Q: What is the target, and where is the site?

A: It is a bacterial protein containing a methylated-DNA-[protein]-cysteine S-methyltransferase DNA binding domain. The site is mostly helical, with a few loop residues. All structures and binding outcomes here are predicted, not measured.

Q: The target sequence is: MAKHSDELAQQILTVVDLIPRGQVASYGQVARLAGLPQHARLVGYVLKQLDAGADLPWHRVINSQGKIGLGKLDDDGANVQQQKLLAEGVAVIAGKIDLKKYQWKG

The starting binder, a nanobody, is: EVQLVESGGGLVQPGRSLTLSCAASGFAVATSLMGWYRQAPGKQRELVAAIFFTLLKYADSVKGRFTISRDNAKNSIYLQMNSLRPEDTALYYCARKLLSLNGPASAVWGQGTQVTVSS

The two are predicted to dock like this:
């Protein structure tokens, strides 16, 4: 019998896994799509627990103002979230992303 | 016990249509990440389509031709395959994928149903 919190984390991770390459989603958007519309903070909590090298596109999740907020750093102190987004062709300027251009429609 | 049973495969001519069905037991498809995968001889298993709540995902090679759907009352998912091509020939699997914070992703697989598209 799985714990309730494990089930909620699974739902959140599932939505995150479905965010297309080159697009982003807000914490609230992920929560809503996971069936947890009031739980945007839980999304952030779950994603902060992931290792920076996790094989899951956690980097595509940003706040409602388009700002990156997952502070995972590489060995040189560079922001991993920004690096992964730039590698996908998502422009990140001063920690912000143009949501009109990049936000997932899901 | 968790089970997935595929059906609906067969031999069809190019350009024809086929519907695959997958009946699930032991869990609810309504709240699960469900998908159709396929494996052609000598190739790796690949995602064809996935469904989770209102979210749909398709491989580029099948987009516009295949449609995944779900019937929660029958605890089943379906794959409508239109405009079939020889390249769609494969063993098609229904799967439930489970993601975990504390480990690698896992999946429950059906036995598969063969689709052969041949002129």
């Amino acid at each position: 019998m799985a714990k309730h919190s494990d089930e909620l984390a699974q739902q959140i991770l599932t939505v995150v896994d479905l965010i297309p390459r080159g697009q982003v989603a807000s914490y609230g958007q992920v929560a809503r799509l996971a069936g947890l519309p009031q739980h945007a903070r839980l999304v952030g909590y779950v994603l902060k627990q992931l290792d920076a090298g996790a094989d899951l596109p956690w980097h595509r999740v940003i706040n409602s103002q388009g700002k990156i907020g997952l502070g995972k750093l590489d060995d040189d102190g560079a922001n991993v979230q920004q690096q992964k987004l730039l590698a996908e062709g998502v422009a990140v300027i001063a920690g912000k992303i143009d949501l009109k251009k990049y936000q997932w429609k899901g | 016990e968790v089970q997935l049973v595929e059906s609906g495969g067969g031999l069809v001519q190019p350009g024809r249509s086929l519907t695959l069905s997958c009946a699930a037991s032991g869990f609810a498809v309504a709240t699960s990440l469900m998908g159709w995968y396929r494996q052609a001889p000598g190739k790796q298993r690949e995602l064809v389509a996935a469904i989770f709540f209102t979210l749909l995902k398709y491989a580029d090679s099948v987009k516009g031709r295949f449609t995944i759907s779900r019937d929660n009352a029958k605890n089943s998912i379906y794959l409508q395959m239109n405009s079939l091509r020889p390249e769609d020939t494969a063993l098609y699997y229904c799967a439930r994928k489970l993601l975990s914070l504390n480990g690698p992703a896992s999946a429950v697989w059906g036995q598969g149903t063969q689709v052969t598209v041949s002129s």

Numbering runs sequentially along each chain. The first step pairs Phe52Ser in CDR2 with Ser100Ile in CDR3. Phe52 rests on target Gln11, Thr14, Val15 and Leu18, while Ser100 grazes target Leu13. Is this bad news for binding?

A: Yes, predicted binding suffers greatly, and the nanobody has no reliable placement. Serine probably cannot cover the patch the ring did, though either replacement could be responsible. The start remains the parent sequence, the best so far on which each step builds.

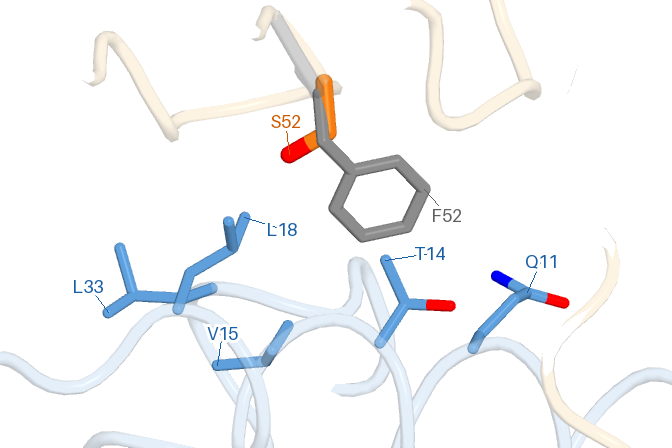
Phe52Ser is laid onto the earlier pose, with the old side chain gray, the new one orange, and target Gln11, Thr14, Val15 and Leu18 blue. Each close-up shows one of several predicted models, with close polar atoms joined by dashes; the description keeps to bonds found in a majority of the models.

Q: Next come Phe53Ile and Leu98Gln. Phe53 brushes target Gln11, Leu33 and Ala34, and Leu98 brushes target Gln10. Does this variant bind more poorly than the parent sequence?

A: No, it is predicted to bind more strongly, and both replacements carry forward. Gln98 settles against target Gln10, Ile53 only skims target Leu33, and binder Leu99 loses target Thr14. A polar amide may suit that glutamine better than leucine does, but the two effects cannot be separated.

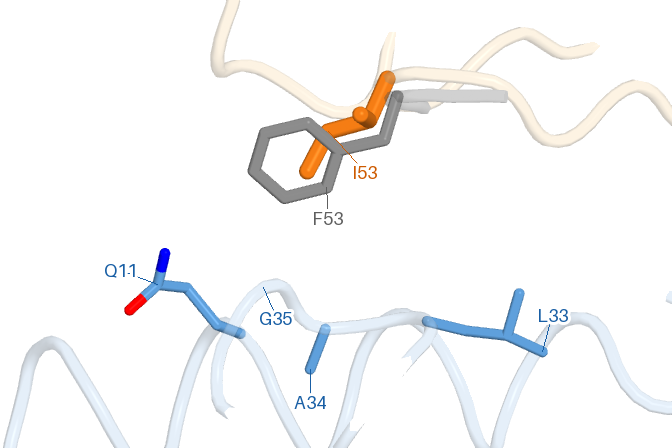
Phe53Ile is shown with target Gln11, Leu33, Ala34 and Gly35.

Q: Leu99 lies against target Leu13 and Asp17, and Ser100 just reaches that leucine. Are Leu99Ser and Ser100Asp harmful or helpful to the complex?

A: Very harmful in the prediction, which yields no dependable pose. Likely causes are lost hydrophobic packing and a new negative charge in the vicinity of target Asp17.

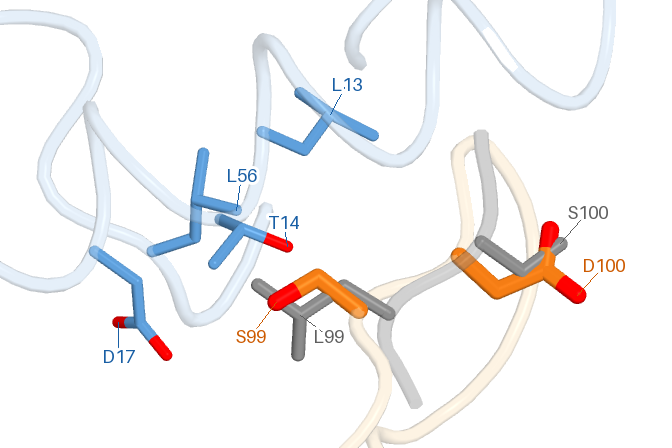
Leu99Ser and Ser100Asp appear with target Leu13, Thr14, Asp17 and Leu56.

Q: In CDR2, Phe52 now covers target Thr14, Val15 and Leu18, and Leu55 meets target Val15, Leu18, Leu33 and Trp104. Are Phe52Tyr and Leu55Ile bad news?

A: No, good news: predicted binding rises sharply, and this becomes the parent sequence. Both positions keep their partners, and binder Leu99 regains target Thr14. The new shapes may fit this largely hydrophobic patch more snugly, though such similar contacts hardly explain so large a gain.

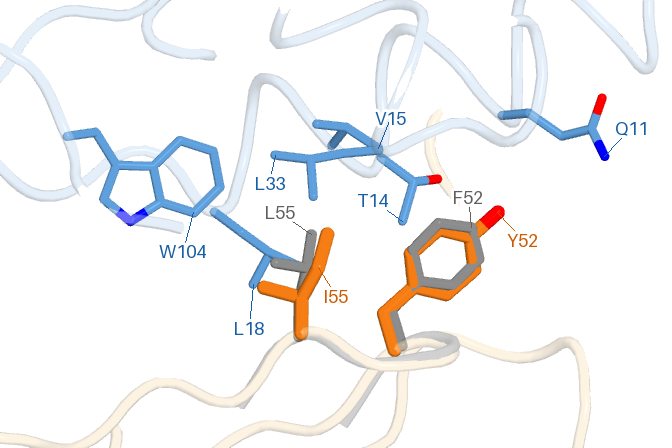
Phe52Tyr and Leu55Ile are drawn with target Thr14, Val15, Leu18, Leu33 and Trp104.

Q: In CDR3, Lys97 forms a salt bridge with target Asp17. Leu99 touches target Leu13, Thr14, Asp17 and Leu56, with a backbone hydrogen bond to Gln10. Would a colleague be right to expect poorer binding from Lys97Phe with Leu99Ile?

A: Yes, computed binding is weaker. Phe97 finds no steady partner, while Ile99 keeps target Leu13, Thr14 and Leu56 but loses Asp17 and the hydrogen bond. Leaving the aspartate without its countercharge probably contributes.

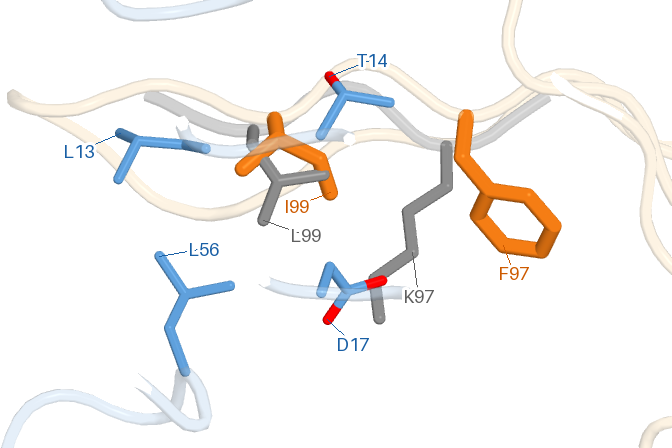
Lys97Phe and Leu99Ile are shown with target Leu13, Thr14, Asp17 and Leu56.

Q: Tyr52 sits on target Thr14, Val15 and Leu18, and Ile55 on target Val15, Leu18, Leu33 and Trp104. Do Tyr52Arg and Ile55Leu harm or help?

A: They harm modelled binding severely. Arg52 hydrogen bonds to target Thr14 and retains Leu18 but leaves Val15. Leu55 keeps that position's partners and adds target Gly106. A flexible, charged chain seems a poor substitute for a ring, although returning to leucine may also cost something.

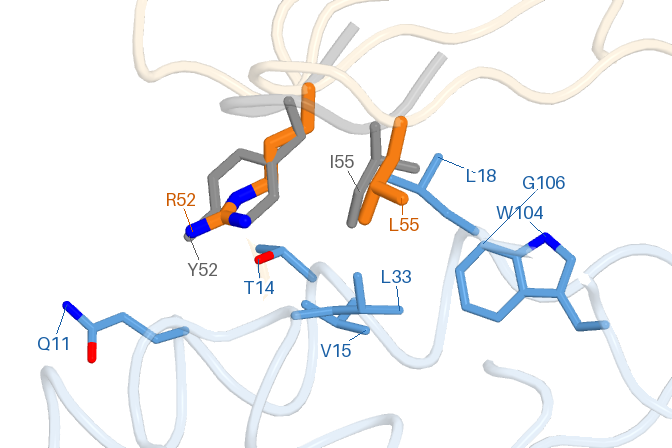
Tyr52Arg and Ile55Leu appear with target Thr14, Val15, Leu18, Trp104 and Gly106.

Q: Leu99 lies along the target helix bearing Leu13, Thr14 and Asp17, while Leu101 meets target Gln49 and Leu50. Is Leu99Glu with Leu101Gly bad news?

A: Yes, predicted binding suffers badly. Glu99 puts a negative charge near target Asp17, and Gly101 merely grazes target Leu13 and Leu56. Repulsion plausibly compounds the loss of two hydrophobic side chains.

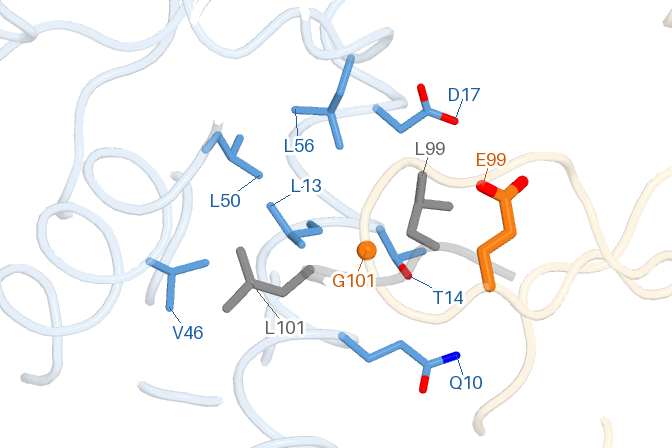
Leu99Glu and Leu101Gly are drawn with target Leu13, Asp17, Leu50 and Leu56.

Q: Tyr52Val and Leu99Tyr alter two residues on that same target helix, the first over Val15 and Leu18, the second over Leu13 and Asp17. Is binding poorer than for the parent sequence?

A: Yes, it is expected to be far poorer, and no trustworthy pose emerges. Valine may be too small for one spot and tyrosine too bulky for the other, but there are no contacts to confirm this.

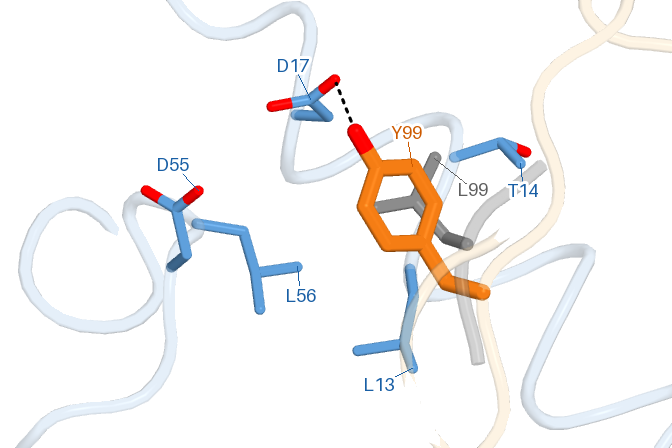
Leu99Tyr is shown with target Leu13, Thr14, Asp17, Asp55 and Leu56.

Q: Lys57 in CDR2 leans on target Leu18, and Lys97 pairs with target Asp17. Are Lys57Val and Lys97His harmful or helpful?

A: Strongly harmful, by prediction. Val57 still reaches target Leu18, but His97 makes no lasting contact, and binder Leu99 slips off target Thr14. Histidine, shorter and mostly uncharged, probably cannot sustain the salt bridge, and losing the other lysine may add to the cost.

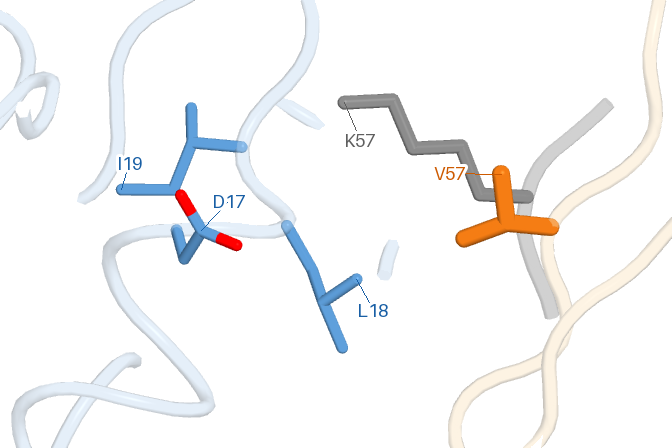
Lys57Val appears with target Asp17, Leu18 and Ile19.

Q: Lys97Tyr and Leu99His change the salt bridge partner of target Asp17 and the leucine packed beside that aspartate. Is that bad news?

A: Yes, modelled binding suffers. His99 preserves the leucine's packing partners and hydrogen bonds to target Asp17, while Tyr97 has no stable contact. The new bond apparently does not make up for the lost charge pair.

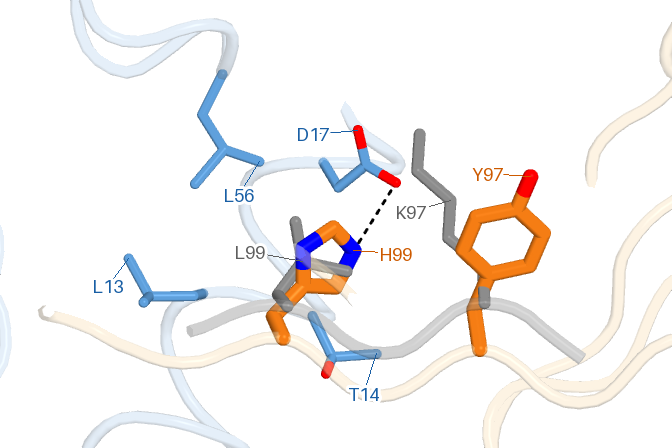
Lys97Tyr and Leu99His are drawn with target Leu13, Thr14, Asp17 and Leu56.

Q: Tyr52 and Ile55 share target Val15 and Leu18, and Ile55 extends to target Leu33 and Trp104. In your opinion, does Tyr52Arg with Ile55Gln bind more poorly?

A: Yes, far more poorly in the prediction. Arg52 hydrogen bonds to target Thr14 and touches Leu18, while Gln55 holds only target Trp104. Neither covers the valine, which suggests that polar side chains suit this patch badly.

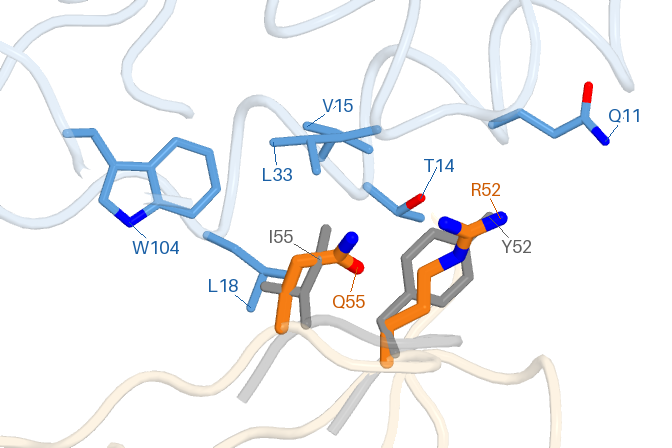
Tyr52Arg and Ile55Gln are shown with target Thr14, Val15, Leu18, Leu33 and Trp104.

Q: In CDR3, Gln98 now only brushes target Gln10, and Ala107 has no steady partner. Are Gln98Thr and Ala107Ile harmful or helpful?

A: Helpful: predicted binding improves, and both join the parent sequence. Thr98 still just skims target Gln10, and Ile107 makes no lasting contact, so the contacts do not explain the gain. Perhaps these beta-branched residues steady the loop.

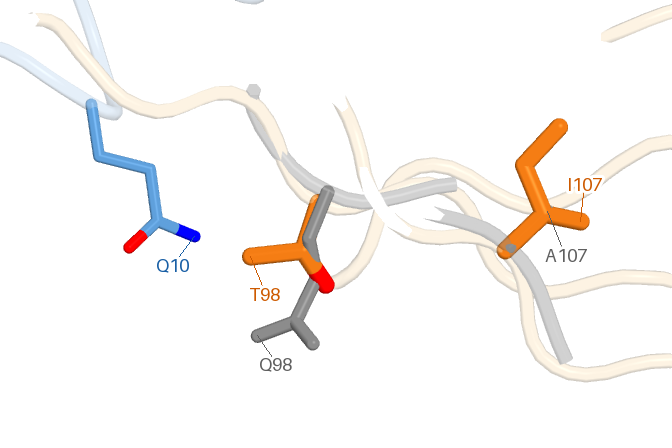
Gln98Thr and Ala107Ile appear with target Gln10.

Q: Tyr52 still covers target Thr14, Val15 and Leu18, and Leu101 meets target Gln49 and Leu50. Are Tyr52Trp and Leu101Met bad news?

A: No, it's neutral news for computed binding, and the parent sequence stays. Trp52 adds target Gln11 and Ala34, while Met101 lies against target Ala9, Val46 and Gln49. However, binder Ile55 loses target Val15, and binder Lys57 nears the like-charged target Arg60. Gains and losses may cancel.

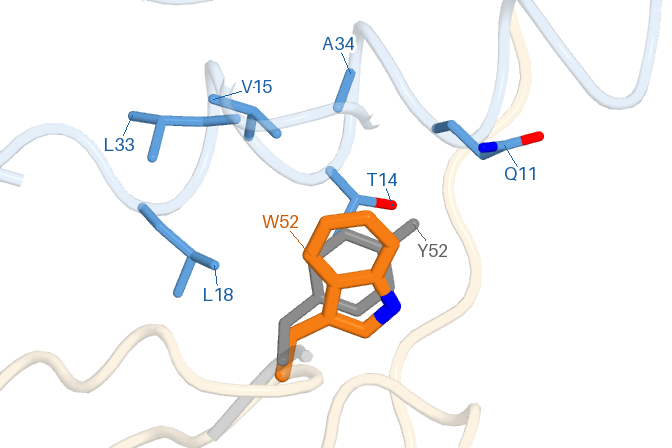
Tyr52Trp is drawn with target Gln11, Thr14, Val15, Leu18 and Ala34.

Q: With Tyr52 on those same partners and Leu99 on target Leu13, Thr14 and Asp17, is it true that Tyr52His with Leu99Pro binds more poorly?

A: Yes, predicted binding is much weaker. His52 loses target Val15, and Pro99 meets only target Leu13 and Leu56, although binder Thr98 settles onto target Gln10. The smaller, more polar ring probably covers less, and proline may distort CDR3.

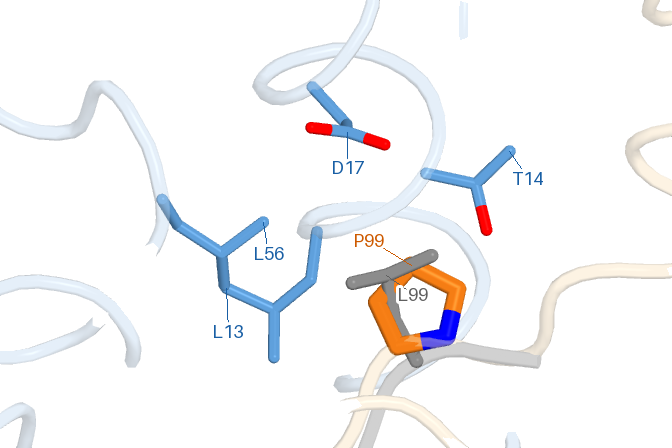
Leu99Pro is shown with target Leu13, Thr14, Asp17 and Leu56.

Q: The binder's own Leu33, in CDR1, rests on target Thr14 and Leu18, and Leu101 on target Gln49 and Leu50. Do Leu33Ile and Leu101Phe harm or help?

A: They greatly harm the modelled complex. Phe101 adds target Leu13, but Ile33 loses target Leu18, and binder Tyr52 loses target Val15. Both replacements stay hydrophobic, so shape is the likelier problem.

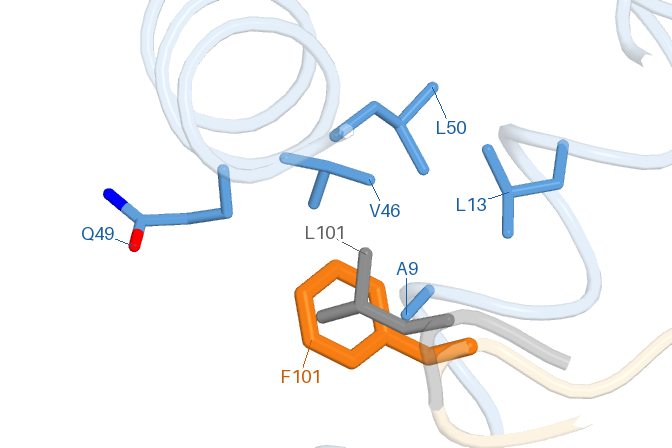
Leu101Phe appears with target Leu13, Val46, Gln49 and Leu50.

Q: What about Leu33Phe with Lys97Asn, replacing the binder leucine on target Thr14 and Leu18 and the lysine bridging to target Asp17? Bad news?

A: Yes, expected binding falls steeply. Phe33 keeps both partners and binder Thr98 moves against target Gln10, but Asn97 holds nothing steadily. The missing salt bridge is a likely cause, perhaps along with the ring's bulk.

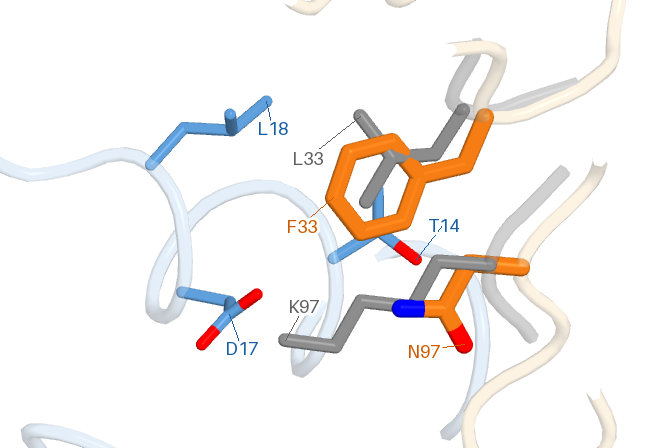
Leu33Phe and Lys97Asn are drawn with target Thr14, Asp17 and Leu18.

Q: Ala28 and Thr31 in CDR1 have no steady hold on the target. Does Ala28Ser with Thr31Asp bind more poorly than the parent sequence?

A: No, predicted binding is comparable, and the parent sequence is kept. Neither new residue engages the target, which probably explains why even an added charge is tolerated.

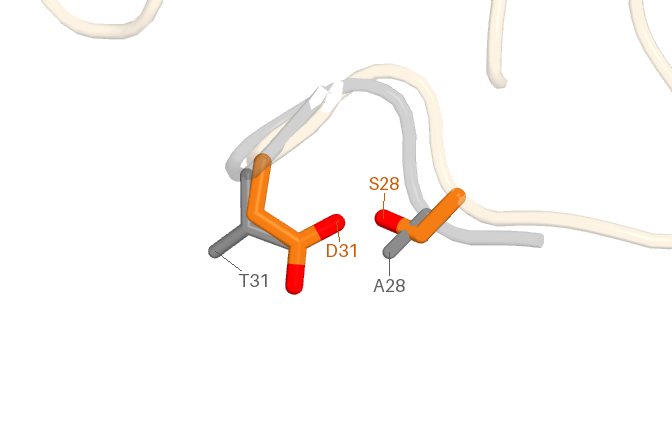
Ala28Ser and Thr31Asp are shown with no target residue near enough to draw.

Q: Which design ranks best overall?

A: The one carrying Phe52Tyr, Phe53Ile, Leu55Ile, Leu98Thr and Ala107Ile. It is predicted to bind far better than the start, with a confidently modelled interface.

Its sequence is: EVQLVESGGGLVQPGRSLTLSCAASGFAVATSLMGWYRQAPGKQRELVAAIYITILKYADSVKGRFTISRDNAKNSIYLQMNSLRPEDTALYYCARKTLSLNGPASIVWGQGTQVTVSS

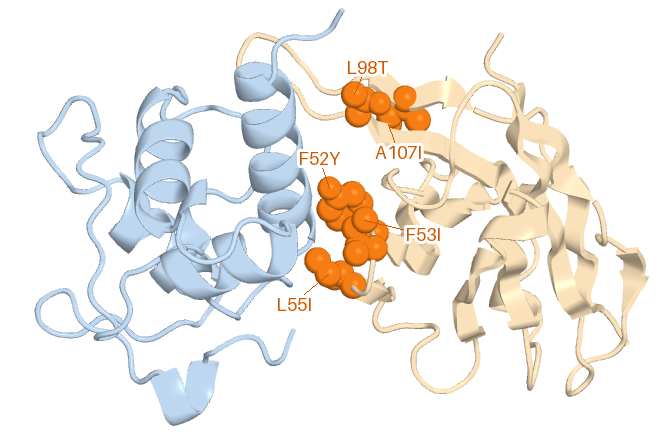
The final complex has the target pale blue, the binder pale orange, and side chains that differ from the start as orange spheres.

Q: What does this target want from a binder?

A: The predictions favor close hydrophobic packing around target Thr14, Val15 and Leu18. On the binder, that means leucine at 33, a large aromatic ring at 52, tyrosine or possibly tryptophan, and isoleucine at 55, reaching to target Trp104. They also favor Lys97 for its salt bridge to target Asp17, with Lys57 hydrogen bonding to that aspartate's backbone and leaning on target Leu18. In CDR3, Leu99 covers target Leu13, Thr14 and Asp17, and Leu101, or perhaps methionine, extends to target Gln49.

Binder positions 28 and 31 appear tolerant. The predictions disfavor small or charged residues at 52 and 99, glutamine at 55, and every tested replacement of Lys97, Leu99 or binder Leu33. Because replacements came in pairs, each of these single-position preferences remains an inference.